# A minibinder on the helical face of a Vibrio Hpt domain

The binder covers a helical surface of an Hpt domain-containing protein from Vibrio, where a patch of leucine, isoleucine and phenylalanine is bordered by asparagines and charged side chains. The binder has 68 residues and meets this surface with two helices.

Target sequence: MKKPNEDTCVIDYNEVLKRFDDDEHLTLNIIELFFNLTPSEIEEYRSGIKQKNIDKIKNHAHKIKSRLQFLGCFKAAQTFESIEYAAEDGVINWSQISLSMEQLEQLISSAELILKLRLTNE

Starting binder sequence: MSPPEKLSSRVQELENRLRGFIERQKRLIEELKANIKSGKYSEQEAREMRERIEDAKDNIKGGKDFLA

Modelled complex:
Amino acid sequence: MKKPNEDTCVIDYNEVLKRFDDDEHLTLNIIELFFNLTPSEIEEYRSGIKQKNIDKIKNHAHKIKSRLQFLGCFKAAQTFESIEYAAEDGVINWSQISLSMEQLEQLISSAELILKLRLTNE
Amino acid sequence: MSPPEKLSSRVQELENRLRGFIERQKRLIEELKANIKSGKYSEQEAREMRERIEDAKDNIKGGKDFLA
């Protein structure tokens, strides 16, 4: 029987809260902003992948990396950094791109769950 | 009146709150720099203030990049 996947990417709410000086309103506002704005960035990133457009992949990977770093999601941010670095050398890193898509799905779901639990359980 | 306008208004409100956070970080940096320069604090306290300055710089960069 397989144990739970310990590589699951989640937003660690308590770590984000510490980053913003225990300001719960601000913390939830930033997570909500991520949830509302990042899906369109992901679509542009996905479009760049489909087109094999190295500049588009690089630019959107960089933007996504920056948001993940801001939320303290450093492991996932490293995946996007690797993709960005490869793109600067004219290389599409397909294995890291595949991983990044799984991570993004998990992170968006994590943001949604945090918002559901903390905005509706006040 | 329409759902897209209401969602856009909410996003603008959230963006404005993040901009407010960025401005507070800038003010915090100036305050910490002044405290360090004052000489009133121990070396350990000054080191901690310098670490807080670096954290605030990261927050400003991160927030600006988020909004870009």

On the binder's first helix, V11, L14, E15, L18 and F21 lie along a strip that includes target F20, L26, I30, L33, L37 and F70, while binder R10 pairs with target E32. From the second helix, binder F66 sits against target L33, F34, R67 and F70, and binder N59 hydrogen-bonds to target R19.

All structures and binding changes here are computed predictions, not measurements. Each variant is made from the incumbent, the best design so far, and compared with it.

## The hydrophobic patch and its rim

With F66Q, near the end of the binder's second helix, computed binding goes down. Glutamine still lies against target R67 and F70 and adds a hydrogen bond to R67, but it gives up the ring's contacts with target L33 and F34. Elsewhere, binder R24 gains a salt bridge to target D23, and binder A68 loses its backbone hydrogen bond to target K63. The new polar contacts apparently do not repay the lost hydrophobic packing, and F66 stays.

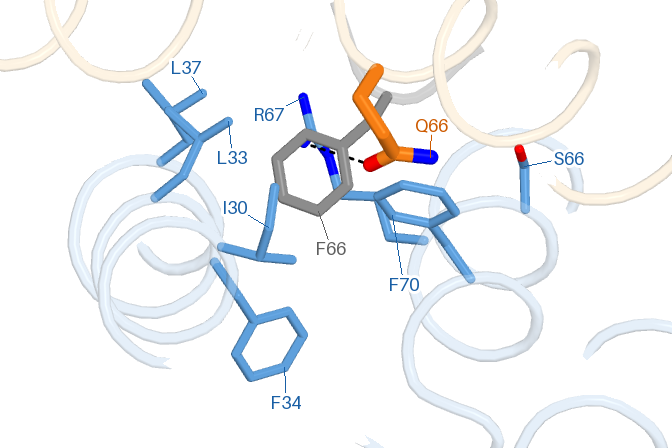
F66Q beside target L33, F34, R67 and F70, with the old side chain in gray, the new one in orange and target residues in blue. Only one of the repeated predictions is pictured each time, with dashes for its possible hydrogen bonds; the discussion ignores those that don't recur across predictions.

V11T, on the first helix, is predicted to boost binding. Valine rests against target L37. Threonine keeps that contact and adds a hydrogen bond to target N36. The two side chains have nearly the same branched shape, so the hydroxyl probably supplies a partner for the polar rim at little cost in fit. This variant becomes the incumbent.

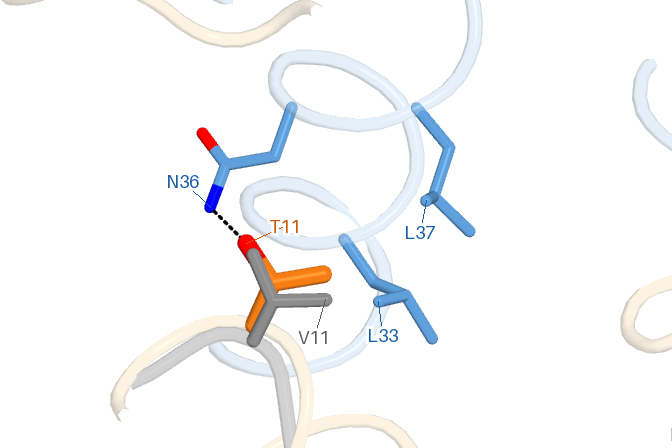
V11T with target L33, N36 and L37.

L67Y, at the end of the second helix, is expected to hurt badly. Leucine only grazes target L33, and tyrosine finds no lasting contact. Binder F21 picks up target F70, but the bond from binder T11 to target N36 disappears, as does the packing of binder E15 against target L33. The larger ring may disturb how the helices sit on the target. The edit is dropped.

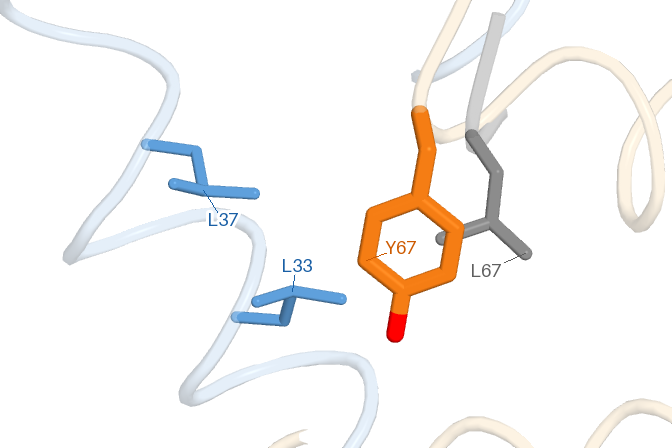
L67Y near target L33 and L37.

The next variant combines P4L and T11W on the first helix with D58E on the second, and computed binding falls sharply. In the incumbent, P4 has no stable target contact, D58 brushes target R19, and T11 engages target N36 and L37. The variant cannot be placed reliably, so its contacts are unknown. Replacing a small hydrogen-bonding residue with tryptophan is a plausible cause, though it is not isolated. None of the edits is kept.

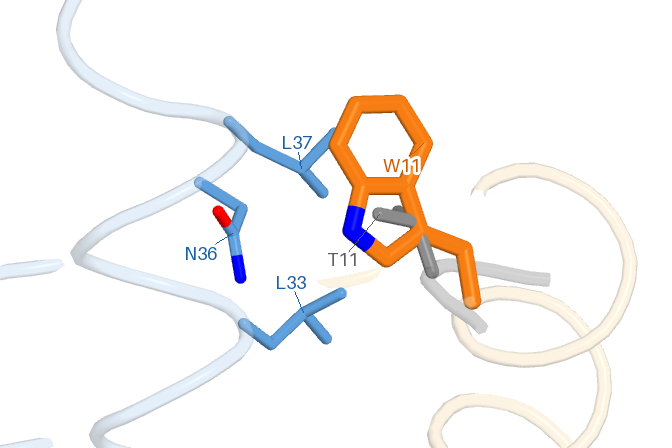
T11W with target L33, N36 and L37.

## Around target N29 and E32

Together, M1Q at the N-terminus, R17Q on the first helix and E48D on the second are expected to help. Binder positions 1 and 48 have no persistent target contact before or after. R17 hydrogen-bonds to target N29, whereas Q17 only skims target L26 and N29. Binder R10 now bonds to N29 instead, and the bond from binder N59 to target R19, seen at the start, reappears. Removing one arginine may free N29 for the other, but the gain belongs to the set, and all three edits enter the incumbent.

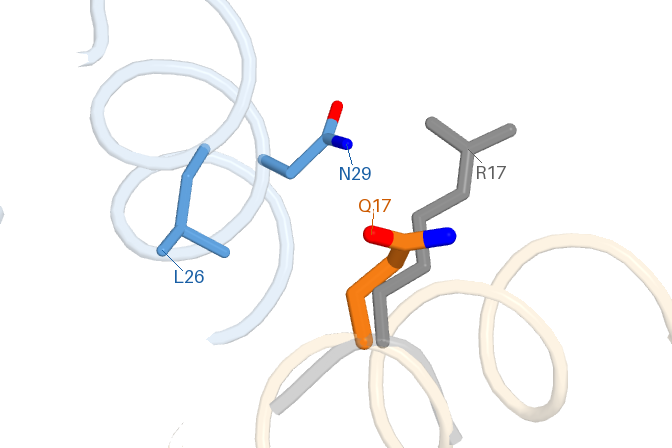
R17Q beside target L26 and N29.

L14R, on the first helix, is predicted to diminish binding greatly. Leucine lies against target N29, E32 and L33. Arginine looks well matched, with a hydrogen bond to N29, a salt bridge to E32 and continued packing against L33. Its binder neighbors pay, however: R10 loses its bond to target N29, T11 its bond to target N36, and E15 its contact with target L33. Arginine seems to fit this space less well than leucine, which stays.

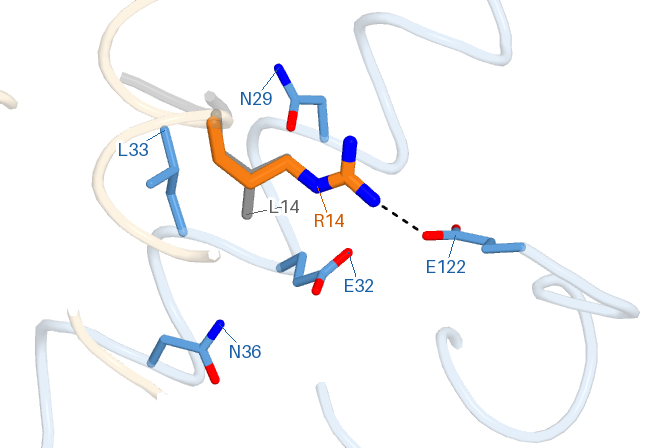
L14R among target N29, E32, L33 and N36.

## The two ends of the binder

When D65N and F66V are made together on the second helix, computed binding goes far down. N65 settles against target K63 and S66, where aspartate only brushed S66. V66 keeps the backbone hydrogen bond to target R67 and still reaches target L33, F34 and F70, but no longer packs against R67. Valine probably fills the patch less completely than a phenyl ring, although the lost charge at position 65 could also matter. The incumbent stands.

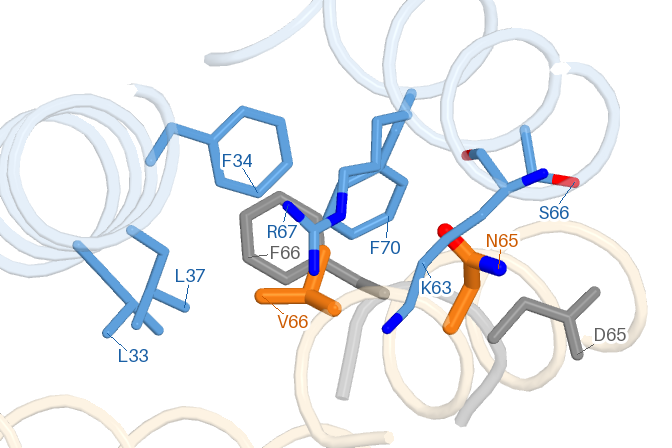
F66V and D65N with target L33, F34, K63, S66, R67 and F70.

L67F is expected to hurt. Like tyrosine, phenylalanine gives up leucine's faint contact with target L33 and makes no stable replacement. So small a contact change explains little, but the two results suggest that an aromatic ring suits this binder position poorly. L67 is retained.

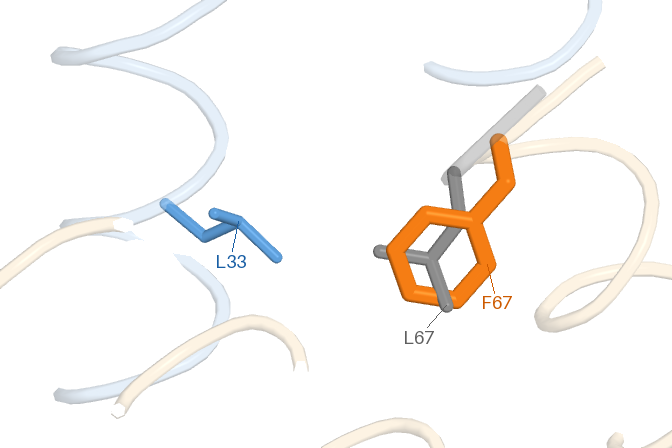
L67F near target L33.

Computed binding goes up with P4A and R27A, both on the first helix. Neither position holds a target contact before or after, though binder T11 now packs against target N36 as well as bonding to it. Alanine favors helices, so an indirect effect on the backbone is possible, but the contacts do not establish a cause or separate the edits. Both are carried forward.

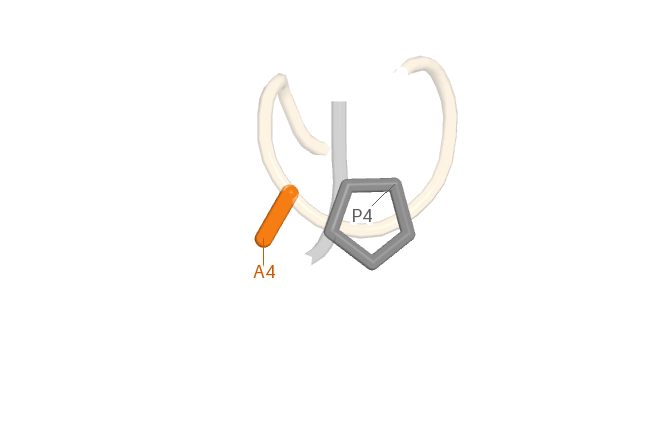
P4A on the binder, with no target residue close enough to be drawn.

## The center of the interface and its polar neighbors

L18R, on the first helix, is predicted to diminish binding severely. Leucine sits against target I30, L33 and F70, all nonpolar, and with arginine there is no dependable model of the complex. The likely problem is burying a charge where nothing can compensate for its lost water. L18 stays.

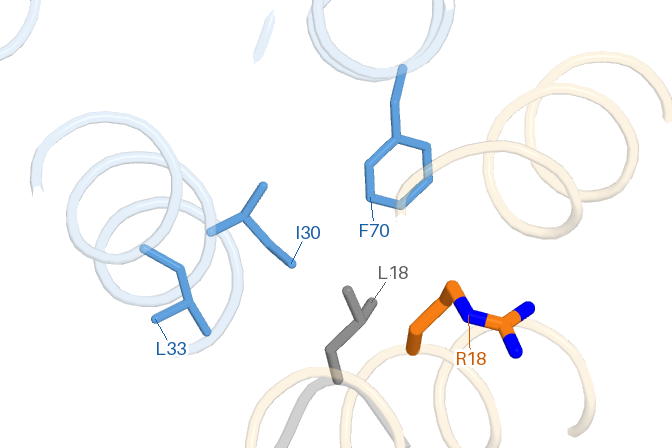
L18R with target I30, L33 and F70.

A variant carrying R10A, L14S and D65N sends computed binding steeply down. Alanine loses R10's hydrogen bond to target N29 and salt bridge to target E32, while also removing a positive charge near target R118. S14 hydrogen-bonds to target N29 and E32 but offers much less nonpolar surface than leucine. Position 65 only skims target S66 either way.

The incumbent's bond from Q17 to target N29 gives way to simple packing. Its salt bridge from D58 to target R19 goes too, along with T11's packing against target N36. With so many changes, no single edit can be blamed, and all are discarded.

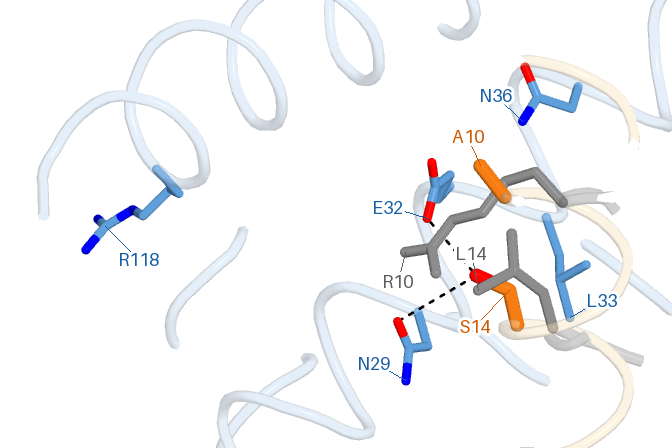
L14S and R10A with target N29, E32, L33 and R118.

Pairing L14F with Q17R is expected to hurt greatly. The edits replace the leucine lying against target N29, E32 and L33 and the glutamine bonded to N29, and no trustworthy placement results. Earlier designs dock with R17, which casts suspicion on the bulky ring at position 14 or on the combination. The incumbent is unchanged.

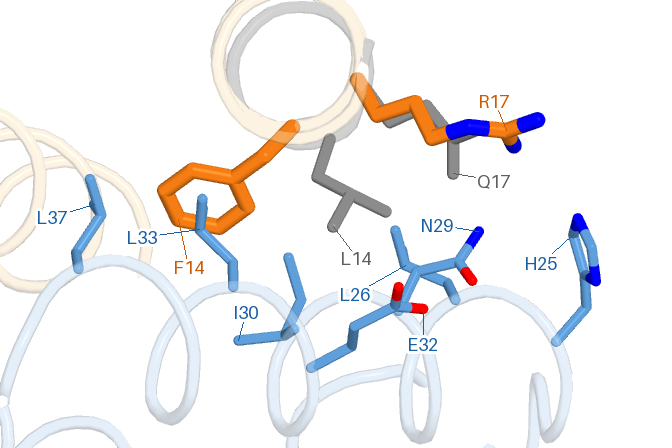
L14F and Q17R, laid onto the earlier design's pose, near target L26, N29, E32 and L33.

Q17L with F66E is predicted to diminish binding by a wide margin. L17 touches target N29 but cannot keep the side-chain hydrogen bond. E66 forms a salt bridge with target R67 and still meets target F34, yet loses target L33 and F70. Binder N59 and D65 gain contacts with target R19 and S66, respectively, while the D58 salt bridge and T11's packing against target N36 are lost. The result agrees with a need for a large nonpolar residue at position 66, though Q17L may contribute. Neither edit is kept.

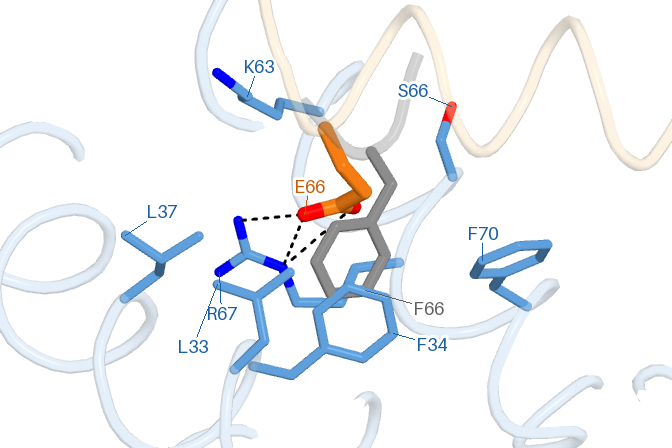
F66E beside target L33, F34, R67 and F70.

Computed binding drops heavily with L14E, E15N and Q17R. In the incumbent, L14 and E15 both lean on target L33, and Q17 bonds to target N29. The variant's position on the target is too uncertain to read contacts from. Glutamate at position 14 would bring a negative charge close to target E32 and remove hydrophobic cover, a reasonable but unisolated explanation. The set is dropped.

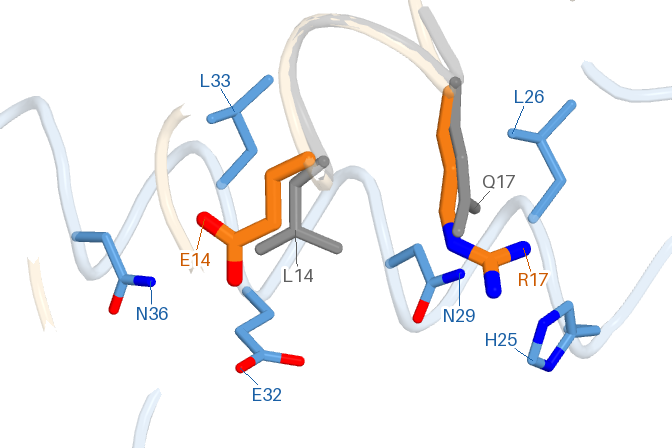
L14E and Q17R, superimposed on the earlier design's pose, with target L26, N29, E32 and L33.

## Along the first helix, from target F20 to N36

F21L on the first helix and A68I at the C-terminus are together expected to hurt a great deal. Locally, little changes: L21 meets target F20 and L26 as phenylalanine does, and position 68 stays in marginal contact with target K63. Farther off, binder L7 loses target N36, binder L18 loses target I30, and binder D58 loses its salt bridge to target R19. The spread suggests that the binder shifts, through either edit or both, and neither is adopted.

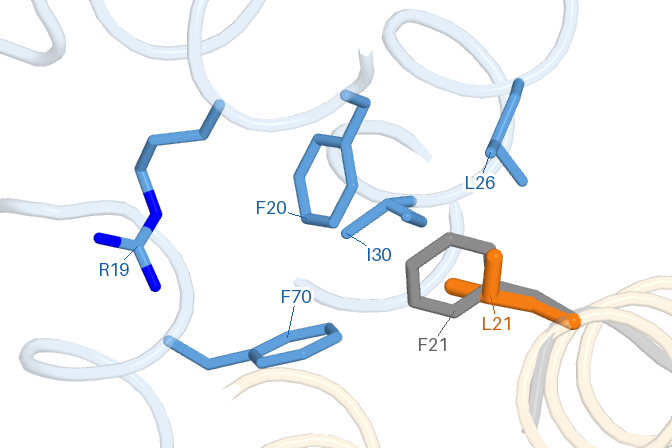
F21L among target R19, F20, L26, I30 and F70.

With R10E, L14M and A68T, computed binding again goes far down. E10 loses arginine's links to target N29 and E32, plausibly because E32 now repels it. M14 keeps leucine's partners, and T68 remains at the fringe of target K63. Binder F66 gains target I30, but binder L7 and T11 stop packing against target N36, and the D58 salt bridge breaks. The charge reversal is the most visible suspect, though it is not tested alone. The incumbent holds.

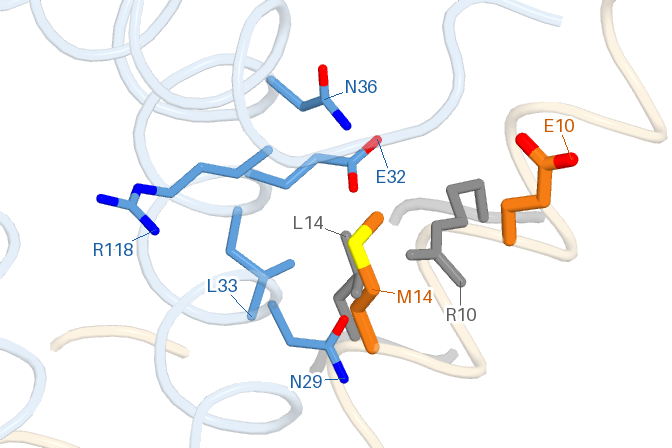
L14M and R10E with target N29, E32, L33 and R118.

L7Y, early in the first helix, is predicted to diminish binding. Tyrosine rests against target N36 as leucine does, but binder T11, one turn along, loses its own packing there. The larger ring may crowd a site that the two positions share. L7 stays.

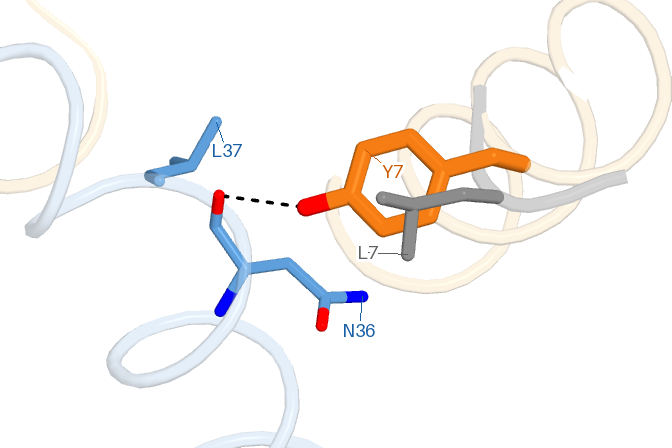
L7Y beside target N36 and L37.

L14I is expected to hurt. Isoleucine keeps target N29, E32 and L33 and even adds target I30. However, binder T11 loses both its hydrogen bond and its packing with target N36, and binder D58 loses its salt bridge to target R19. Because the two residues are isomers, the result points to shape, with branching next to the backbone perhaps changing how the helix sits. Leucine is retained.

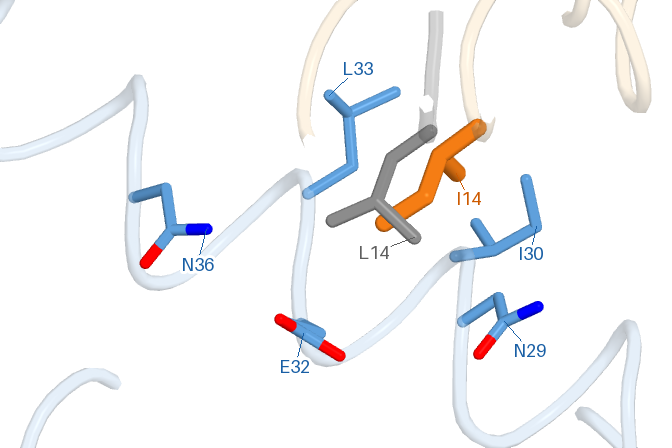
L14I with target N29, I30, E32, L33 and N36.

E15D leaves computed binding about level. Glutamate lies against target L33, while the shorter aspartate hardly reaches it, which suggests that this contact contributes little. With no clear gain, the incumbent keeps E15.

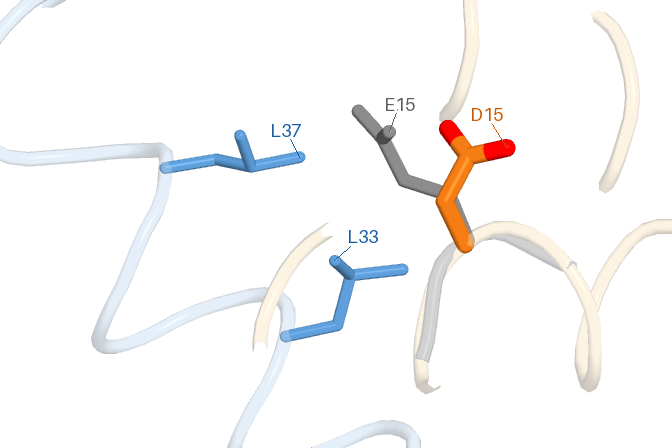
E15D near target L33 and L37.

## The whole interface

The best design is the incumbent established by P4A and R27A, which also carries V11T, M1Q, R17Q and E48D. Its predicted binding is far better than that of the starting design, and its interface is modelled with confidence.

Final binder sequence: QSPAEKLSSRTQELENQLRGFIERQKALIEELKANIKSGKYSEQEARDMRERIEDAKDNIKGGKDFLA

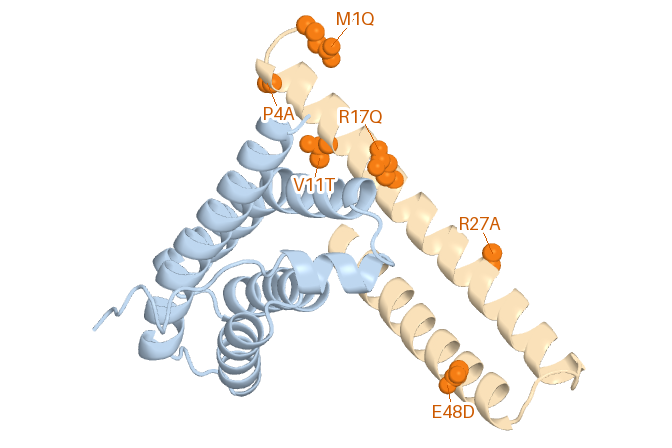
The final complex, with the target in pale blue, the binder in pale orange and side chains that differ from the start as orange spheres.

The predictions favor a closely fitted hydrophobic center. Binder F66 covers target L33, F34, R67 and F70, binder L18 meets target I30, L33 and F70, and binder L14 lies between target N29, E32 and L33. Single edits support all three, and position 14 appears to want leucine's particular shape. Binder F21 against target F20 and L26 is also worth keeping, although its evidence comes from a paired edit.

At the rim, the predictions favor a small hydrogen-bonding threonine at binder position 11 and leucine at position 7, both facing target N36. The best design also pairs binder R10 with target E32 and N29, binder Q17 with target N29, and binder D58 and N59 with target R19, though none of these is tested alone.

The predictions argue against polar or charged residues in the hydrophobic center, aromatic rings at binder positions 7 and 67, and edits that gain a local contact while pulling neighboring residues off the target.